The starting design is a nanobody that sits mainly against the helices of bacterial TsaB, a subunit of the tRNA threonylcarbamoyltransferase complex. Every statement about binding here rests on computed structures and outcomes, not on experiments.

Target: MNFISIDAVTEKSNISLFINNKCVSEYNDCKNSSHLPAAIKLCMQKNNLNLKELDYIAVTIGPGSYTGIRVGLSISQGIAYSLSIPIVPINTMDFLFCSSALIGDEDKIIGFPSYGNKLIYFSVINGVRSENKVVDVKLLKDKRIYGAHLDRFDKVINYKEIDISSKLIGIYSIENYSELSTNEMSKVAPVYLDLYGVQIND

Starting design: EVKLVESGGGLVQPGGSLRLSCAASGSTDDIYVMGWYRQTPGKQRDLVADIKIFGLRTYGDSVKGRFTISRDNTKNTVYLQMNSLKPEDTAVYYCYGKEPDGSEYWGQGTQVTVSS

A model of the two together, with the target as the first chain:
């Protein structure tokens, strides 16, 4: 299948173009989510692919940057609607859980930044994932935390990075297409960070 | 391009255990599936187990519950833990890798022999 994958977890949105399930281009533009439509156009033109040849769009829906997630999802919904193609919405914490399962079979703590000095985390014990929790990072002092975008906490926790990229998001979408793909784009909502683990659907 | 190197084969008694490893090197960024096939003389290669980048596993029916596949993406390495080995498990075990576009890669194979 041919598709665009959008990593909008931070304000610095990244995209990958996949042709026949192979990543052929990555655009890692850093600063401004308003450039995302232009980045998509550039990637498509560089690879001589028409928008009508897209089969779906994969996009992160959060948790993550409030602005990044909303813009990435809105652009994805707009393109998918105009082309009558599905989207593959990808939860950031589900992605991190699946990625962490391949590092080894040890018990782990998986984290992601929340507001201020807080992080959202869960534990994996004997392969079983706990509920998400949000805590002040001080409560996790010196603990080994696997995750992404935790660099600012590196002096408080023992941070071990799990890669997030639009390429990896794209590969994740291939593996999970039959489970996650939806034609109901207007019903896909961002997953916002809550101070306590209640996830808002819609 | 992509090179797959197996290790861990050998001779083991029935009921014993063995752990195979396969390391991928080269242009490994696109290796979507890694796993193991086995072949006995005069037969086709049969799927033993595979694992995708994000942990989806497939096992052959004859090895379910006895063999466990795992993958370390940081080392581009796949492992096959083989428990409760039977004489029927005697074969050449080939490491296998696949790209999303269908390109396939094979190791040279390692012999596993289950015999008293």
């Amino acid at each position: 299948m041919n598709f665009i994958s959008i990593d909008a977890v931070t304000e610095k949105s990244n995209i990958s173009l996949f042709i026949n399930n192979k990543c052929v281009s990555e655009y890692n533009d850093c600063k401004n989510s308003s450039h995302l439509p232009a980045a998509i156009k550039l990637c498509m033109q560089k690879n001589n692919l028409n928008l009508k040849e897209l089969d779906y769009i994969a996009v992160t829906i959060g948790p993550g940057s409030y602005t990044g997630i909303r813009v990435g999802l809105s652009i994805s919904q707009g393109i998918a609607y105009s082309l009558s193609i599905p989207i593959v919405p990808i939860n950031t914490m589900d992605f991190l859980f699946c990625s962490s399962a391949l590092i080894g079979d040890e018990d782990k703590i998986i984290g992601f930044p929340s507001y201020g000095n807080k992080l959202i985390y869960f534990s994996v014990i004997n392969g079983v994932r706990s509920e998400n929790k949000v805590v002040d990072v001080k409560l996790l002092k010196d603990k080994r935390i696997y995750g992404a975008h935790l660099d600012r906490f590196d002096k408080v926790i023992n941070y071990k990075e799990i890669d997030i990229s639009s390429k990896l998001i794209g590969i994740y979408s291939i593996e999970n297409y039959s489970e996650l793909s939806t034609n109901e784009m207007s019903k896909v909502a961002p997953v916002y960070l809550d101070l306590y683990g209640v996830q808002i659907n819609d | 391009e992509v090179k797959l190197v197996e290790s861990g084969g050998g001779l083991v008694q029935p009921g014993g255990s063995l752990r195979l490893s396969c390391a991928a090197s080269g242009s490994t960024d696109d290796i979507y599936v890694m796993g193991w096939y086995r072949q006995t003389p005069g037969k086709q290669r049969d799927l033993v187990a595979d694992i995708k980048i994000f942990g989806l596993r497939t096992y052959g029916d004859s090895v379910k519950g006895r063999f466990t596949i795992s993958r370390d993406n940081t080392k581009n390495t796949v492992y096959l833990q083989m428990n409760s080995l039977k004489p029927e498990d005697t074969a050449v075990y080939y490491c296998y890798g696949k790209e999303p576009d269908g390109s396939e890669y094979w190791g040279q194979g390692t012999q596993v022999t289950v015999s008293s």

Numbering runs sequentially along each chain, not by an antibody scheme. The binder's CDR2 and Tyr32 of CDR1 lie against the target helix carrying Ile171 and Glu175, while framework Asn73 meets target Leu102. Binder Asp30 and Glu99 form salt bridges with target Lys167 and Lys22, respectively.

The first variant is Phe54→Ala, in CDR2. The phenylalanine rests against target Phe95, Cys98, Ser99, Leu168, Ile171, Tyr172 and Glu175. With alanine introduced, predicted affinity rises sharply, and this becomes the parent sequence. Ala54 still touches target Ile171, Tyr172 and Glu175 and keeps its backbone hydrogen bond to Glu175. The binder shifts, losing the Asp30 salt bridge, but its Arg19 now pairs with target Asp105, Ile51 reaches Ala101, and the Leu56 backbone bonds to Glu175. The ring may have been holding the loop out of a better seat.

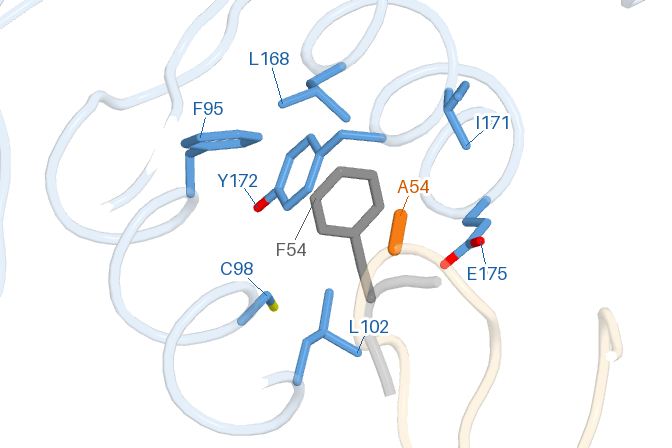
Phe54→Ala, with the old side chain gray, the new one orange, and target residues including Cys98, Ile171 and Tyr172 blue. Only one of the repeated predictions is pictured each time, with dashes for its possible hydrogen bonds; the discussion ignores those that don't recur across predictions.

Ile51→Leu + Leu56→Ile swaps isomers in CDR2, where Ile51 touches target Ala101 and Leu102, and Leu56 lies against Glu175. There is reason to expect much weaker binding. No reliable pose emerges. Moving a side-chain branch could disturb a close fit, though either mutation might be responsible.

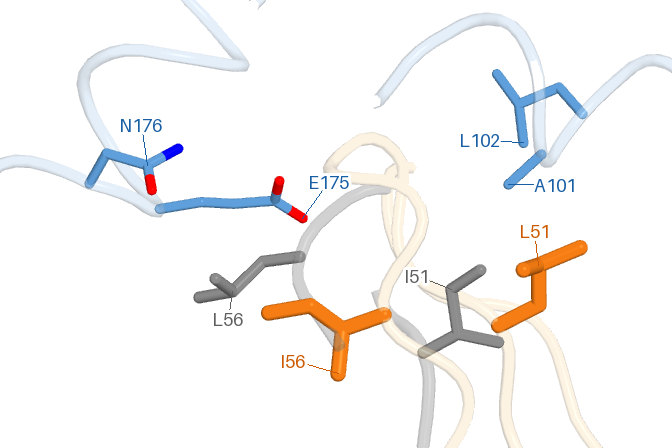
Ile51→Leu + Leu56→Ile, with target Ala101, Leu102, Glu175 and Asn176.

In Ile53→Thr + Arg57→Lys, the original isoleucine bonds to target Glu175 through its backbone, and the arginine, also in CDR2, lies over target Phe97 and Ala101. Affinity probably sinks below the parent's. Thr53 keeps the bond and adds contact with target Ile171, but Lys57 retains only Ala101. Losing the aromatic Phe97 contact may be the cost.

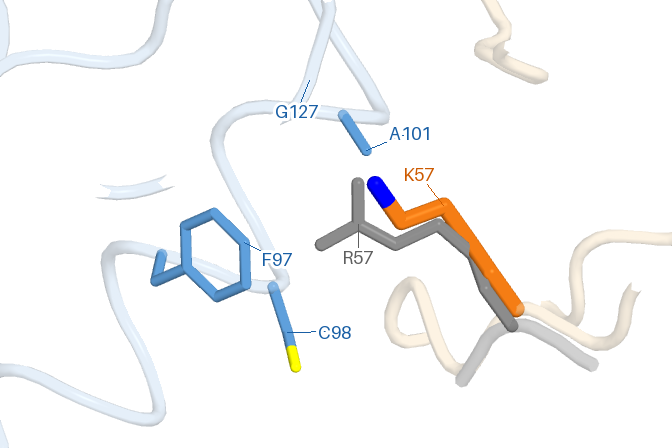
Arg57→Lys, with target Phe97, Cys98 and Ala101.

Lys52→Arg + Arg57→Lys exchanges the basic residues that touch target Glu175 and the Phe97/Ala101 patch, respectively. The variant is dropped, as it is predicted to bind far worse. The model cannot place it with confidence. Lys57 is common to this setback and the previous one, which casts suspicion on it without isolating it.

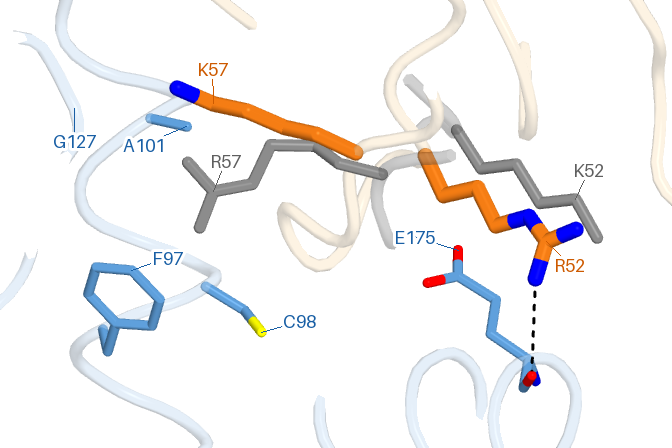
Lys52→Arg + Arg57→Lys, with target Phe97, Ala101 and Glu175.

Ile53→Leu + Leu56→Thr alters residues whose backbones both bond to target Glu175, with Leu56 also resting against it. Computed affinity rises, and the pair enters the parent sequence. Leu53 keeps its backbone bond, while Thr56 hydrogen-bonds to target Glu175 and Asn176. Binder Arg57 gains a bond to the target's Phe97 backbone, although Arg71 loses one to Ile103. A hydroxyl plausibly suits this polar spot better than leucine does, but the mutations share the credit.

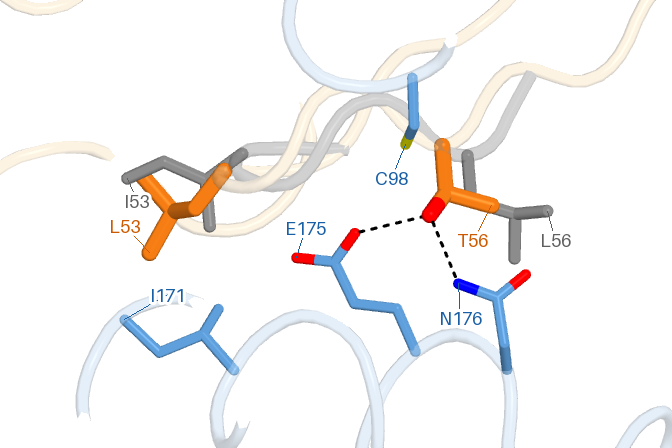
Ile53→Leu + Leu56→Thr, with target Ile171, Glu175 and Asn176.

Next comes Gly55→Lys + Arg57→Asp. The CDR2 glycine only grazes target Cys98, Ala101, Leu102 and Glu175, while the arginine bonds to Phe97 and covers it and Ala101. Binding is expected to be much weaker, and no dependable pose is found. Lysine may lack room, and a short carboxylate seems a poor partner for a nonpolar patch.

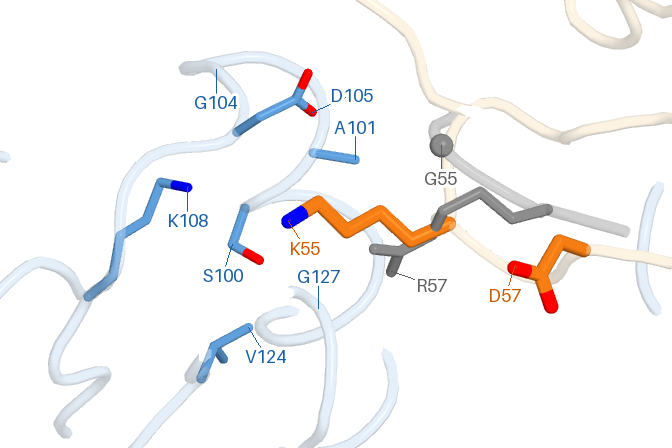
Gly55→Lys + Arg57→Asp, with target residues including Ala101, Gly104 and Asp105.

Lys52→Phe + Glu104→Pro replaces the lysine beside target Glu175 and a CDR3 glutamate with no lasting target contact. Affinity probably falls far below the parent's. Phe52 still touches Glu175 and Pro104 remains off the interface, while binder Arg57 loses its hydrogen bond to target Phe97. Removing a positive charge beside the glutamate could hurt, as could proline's constraint on the CDR3 backbone.

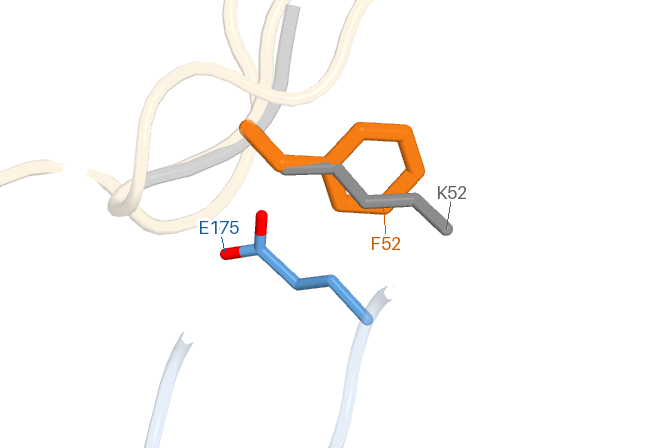
Lys52→Phe, with target Glu175.

Lys52→Ser + Ala54→Leu changes the same lysine along with the alanine that meets target Ile171, Tyr172 and Glu175. This variant is set aside, with much poorer predicted binding. Ser52 hydrogen-bonds to Glu175, and Leu54 reaches target Phe95, Cys98 and Leu168, much as phenylalanine did. The pose shifts, and the binder loses the Arg19 salt bridge, the Ile51 contact with Ala101 and the Leu53 backbone bond. This partly reverses the first variant, suggesting that bulk at position 54 unseats the binder.

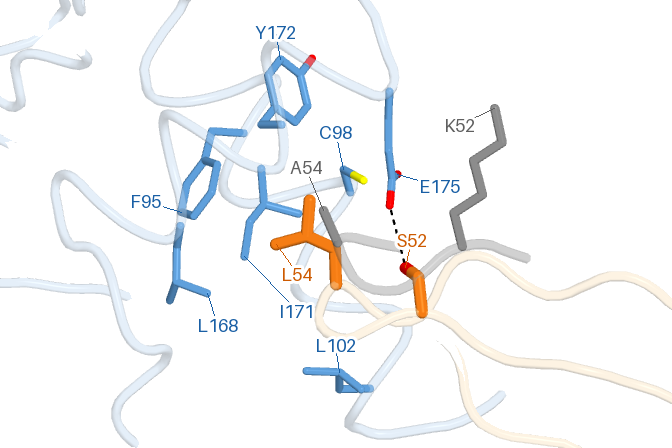
Lys52→Ser + Ala54→Leu, with target Phe95, Cys98, Leu168 and Glu175.

Arg57→Met + Pro100→Leu replaces the arginine on target Phe97 and Ala101, plus a CDR3 proline that has no stable contact in the parent. Modelled affinity rises, and both mutations are carried forward. Met57 gives up the hydrogen bond but keeps both nonpolar contacts, Leu100 brushes target Asn21, and binder Thr56 gains a backbone bond to Glu175. A long, uncharged side chain may be all this patch needs, though Leu100 could contribute.

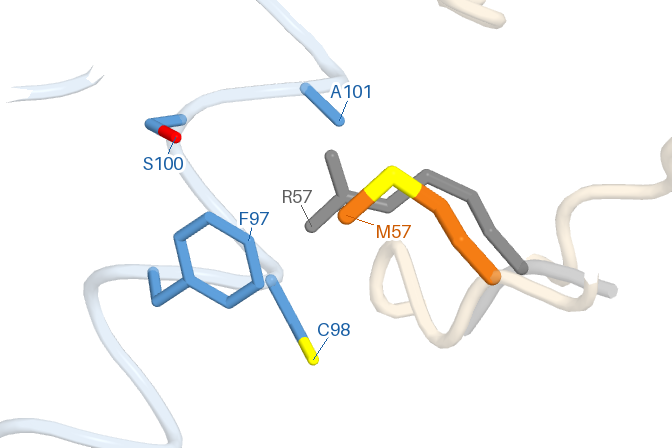
Arg57→Met, with target Phe97, Cys98 and Ala101.

Gly55→Ile alone puts a branched side chain where glycine skims target Cys98, Ala101, Leu102 and Glu175. There is reason to expect far weaker binding. No credible pose remains. Even with nonpolar neighbours, the position probably lacks space, or needs a backbone conformation that glycine adopts most easily.

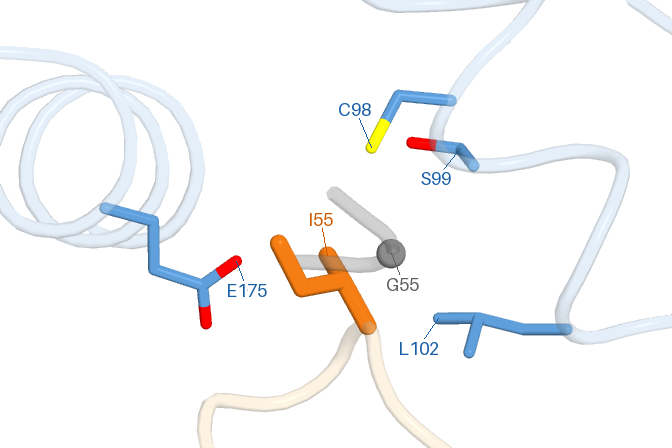
Gly55→Ile, with target Cys98, Leu102 and Glu175.

Leu53→Lys + Thr56→Asn changes residues that hydrogen-bond to target Glu175, with the threonine also bonding to Asn176. Affinity probably drops well below the parent's. The binder's placement is uncertain, so no contacts explain the result. Asparagine may fail to reproduce threonine's geometry, or lysine may unsettle the loop.

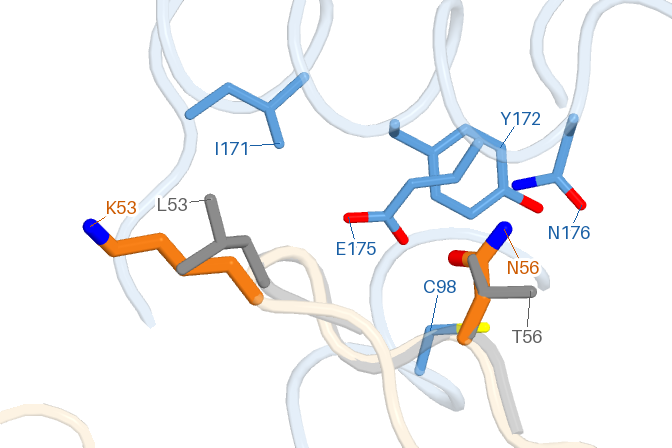
Leu53→Lys + Thr56→Asn, laid onto the parent's pose, with target Ile171, Glu175 and Asn176.

In Leu53→Asn + Ala54→Gly, both original residues bond to target Glu175 through their backbones, and the alanine touches Ile171 and Tyr172. The variant is discarded, being predicted to bind much worse. It has no trustworthy pose. Removing the methyl group may sacrifice packing and loosen the loop, although Asn53 could equally be at fault.

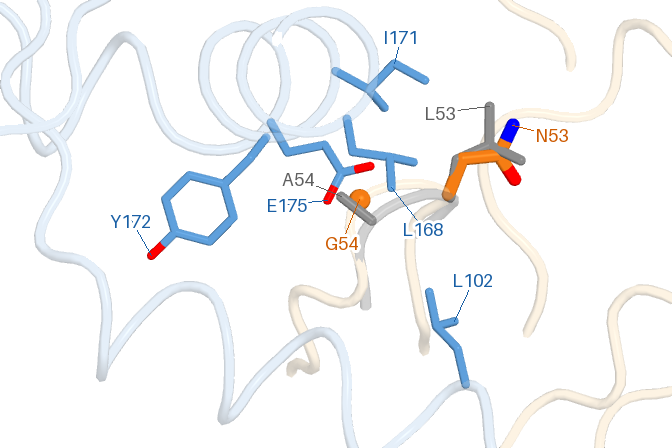
Leu53→Asn + Ala54→Gly, laid onto the parent's pose, with target Ile171, Tyr172 and Glu175.

Tyr32→Gly + Lys52→Arg removes the CDR1 ring lying on target Ile174 and Glu175 and replaces the lysine beside Glu175. Predicted affinity holds about steady, and the parent stays. Gly32 loses contact and binder Thr56 loses its backbone bond, but Arg52 touches Glu175 and bonds to its backbone. Gains and losses may cancel. Arginine is evidently tolerable at position 52, at least in this setting.

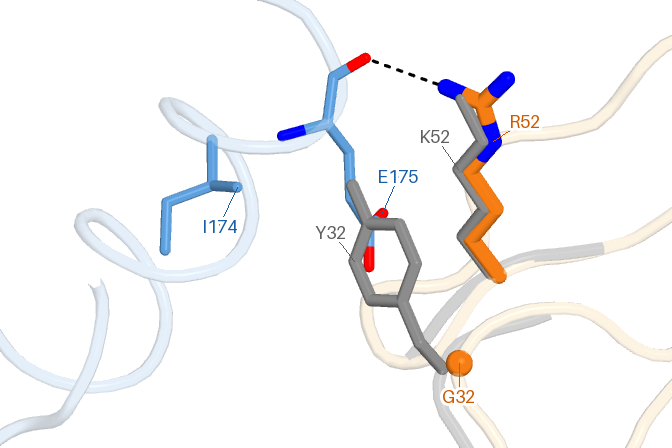
Tyr32→Gly + Lys52→Arg, with target Ile174 and Glu175.

Gly55→Ser adds a small polar side chain at the glycine lying lightly against target Cys98, Ala101, Leu102 and Glu175. Binding is expected to weaken greatly. Ser55 bonds to the target's Cys98 backbone and touches Cys98 and Leu102, but binder Thr56 loses its bond to Asn176 and its packing against Glu175, and Ile51 leaves Ala101. Even serine seems to nudge its neighbours out of place.

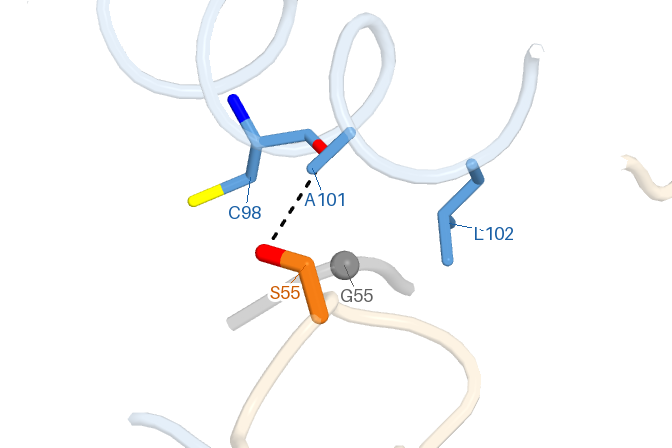
Gly55→Ser, with target Cys98, Ala101 and Leu102.

Leu53→Val + Gly55→Arg changes the leucine whose backbone bonds to target Glu175 and the glycine near Cys98 and Leu102. Affinity probably lands far below the parent's. No convincing pose appears. Given the other results at position 55, arginine is the likelier cause.

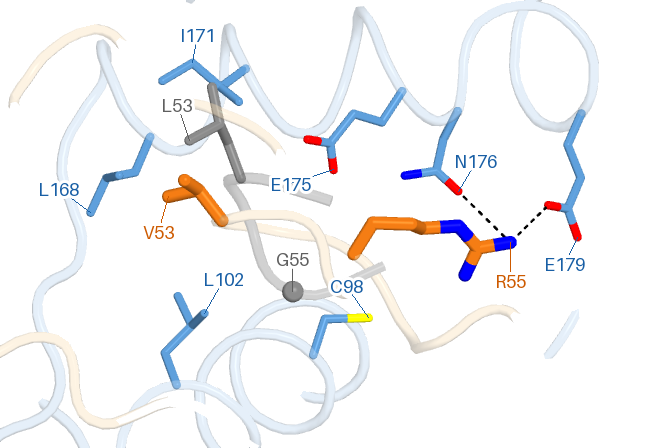
Leu53→Val + Gly55→Arg, with target Cys98, Leu102, Ile171 and Glu175.

The best design overall carries Ile53→Leu + Phe54→Ala + Leu56→Thr + Arg57→Met + Pro100→Leu. Its interface is modelled with confidence, and it is predicted to bind far better than the starting design.

Final design: EVKLVESGGGLVQPGGSLRLSCAASGSTDDIYVMGWYRQTPGKQRDLVADIKLAGTMTYGDSVKGRFTISRDNTKNTVYLQMNSLKPEDTAVYYCYGKELDGSEYWGQGTQVTVSS

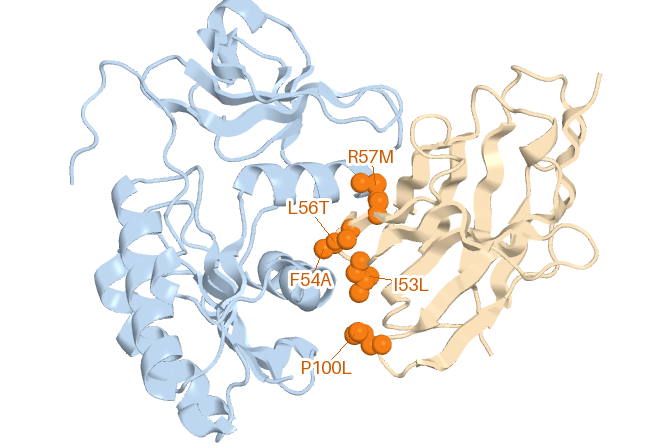
The whole final complex, with the target pale blue, the binder pale orange and the mutated side chains as orange spheres.

Against this target, the predictions favor a close-fitting CDR2 whose backbone at positions 53, 54 and 56 hydrogen-bonds to target Glu175. That loop does best with alanine at 54 against target Ile171 and Tyr172, glycine at 55, and threonine at 56 reaching Glu175 and Asn176. The favored surroundings are isoleucine at 51 on target Ala101, a basic residue at 52 beside Glu175, leucine at 53, and methionine at 57 across Phe97 and Ala101. The framework also carries the interface: binder Arg19 pairs with target Asp105, Thr68 and Ser70 lie against the loops around Asp105, and the Arg71 backbone bonds to Ala101.

The predictions argue most clearly against bulk at position 54 and any side chain at 55. Glycine at 54, lysine or aspartate at 57 and loss of the charge at 52 are also suspect, though each was seen only alongside another mutation. Extra local contacts appear to be worth little here if they displace the rest of the loop.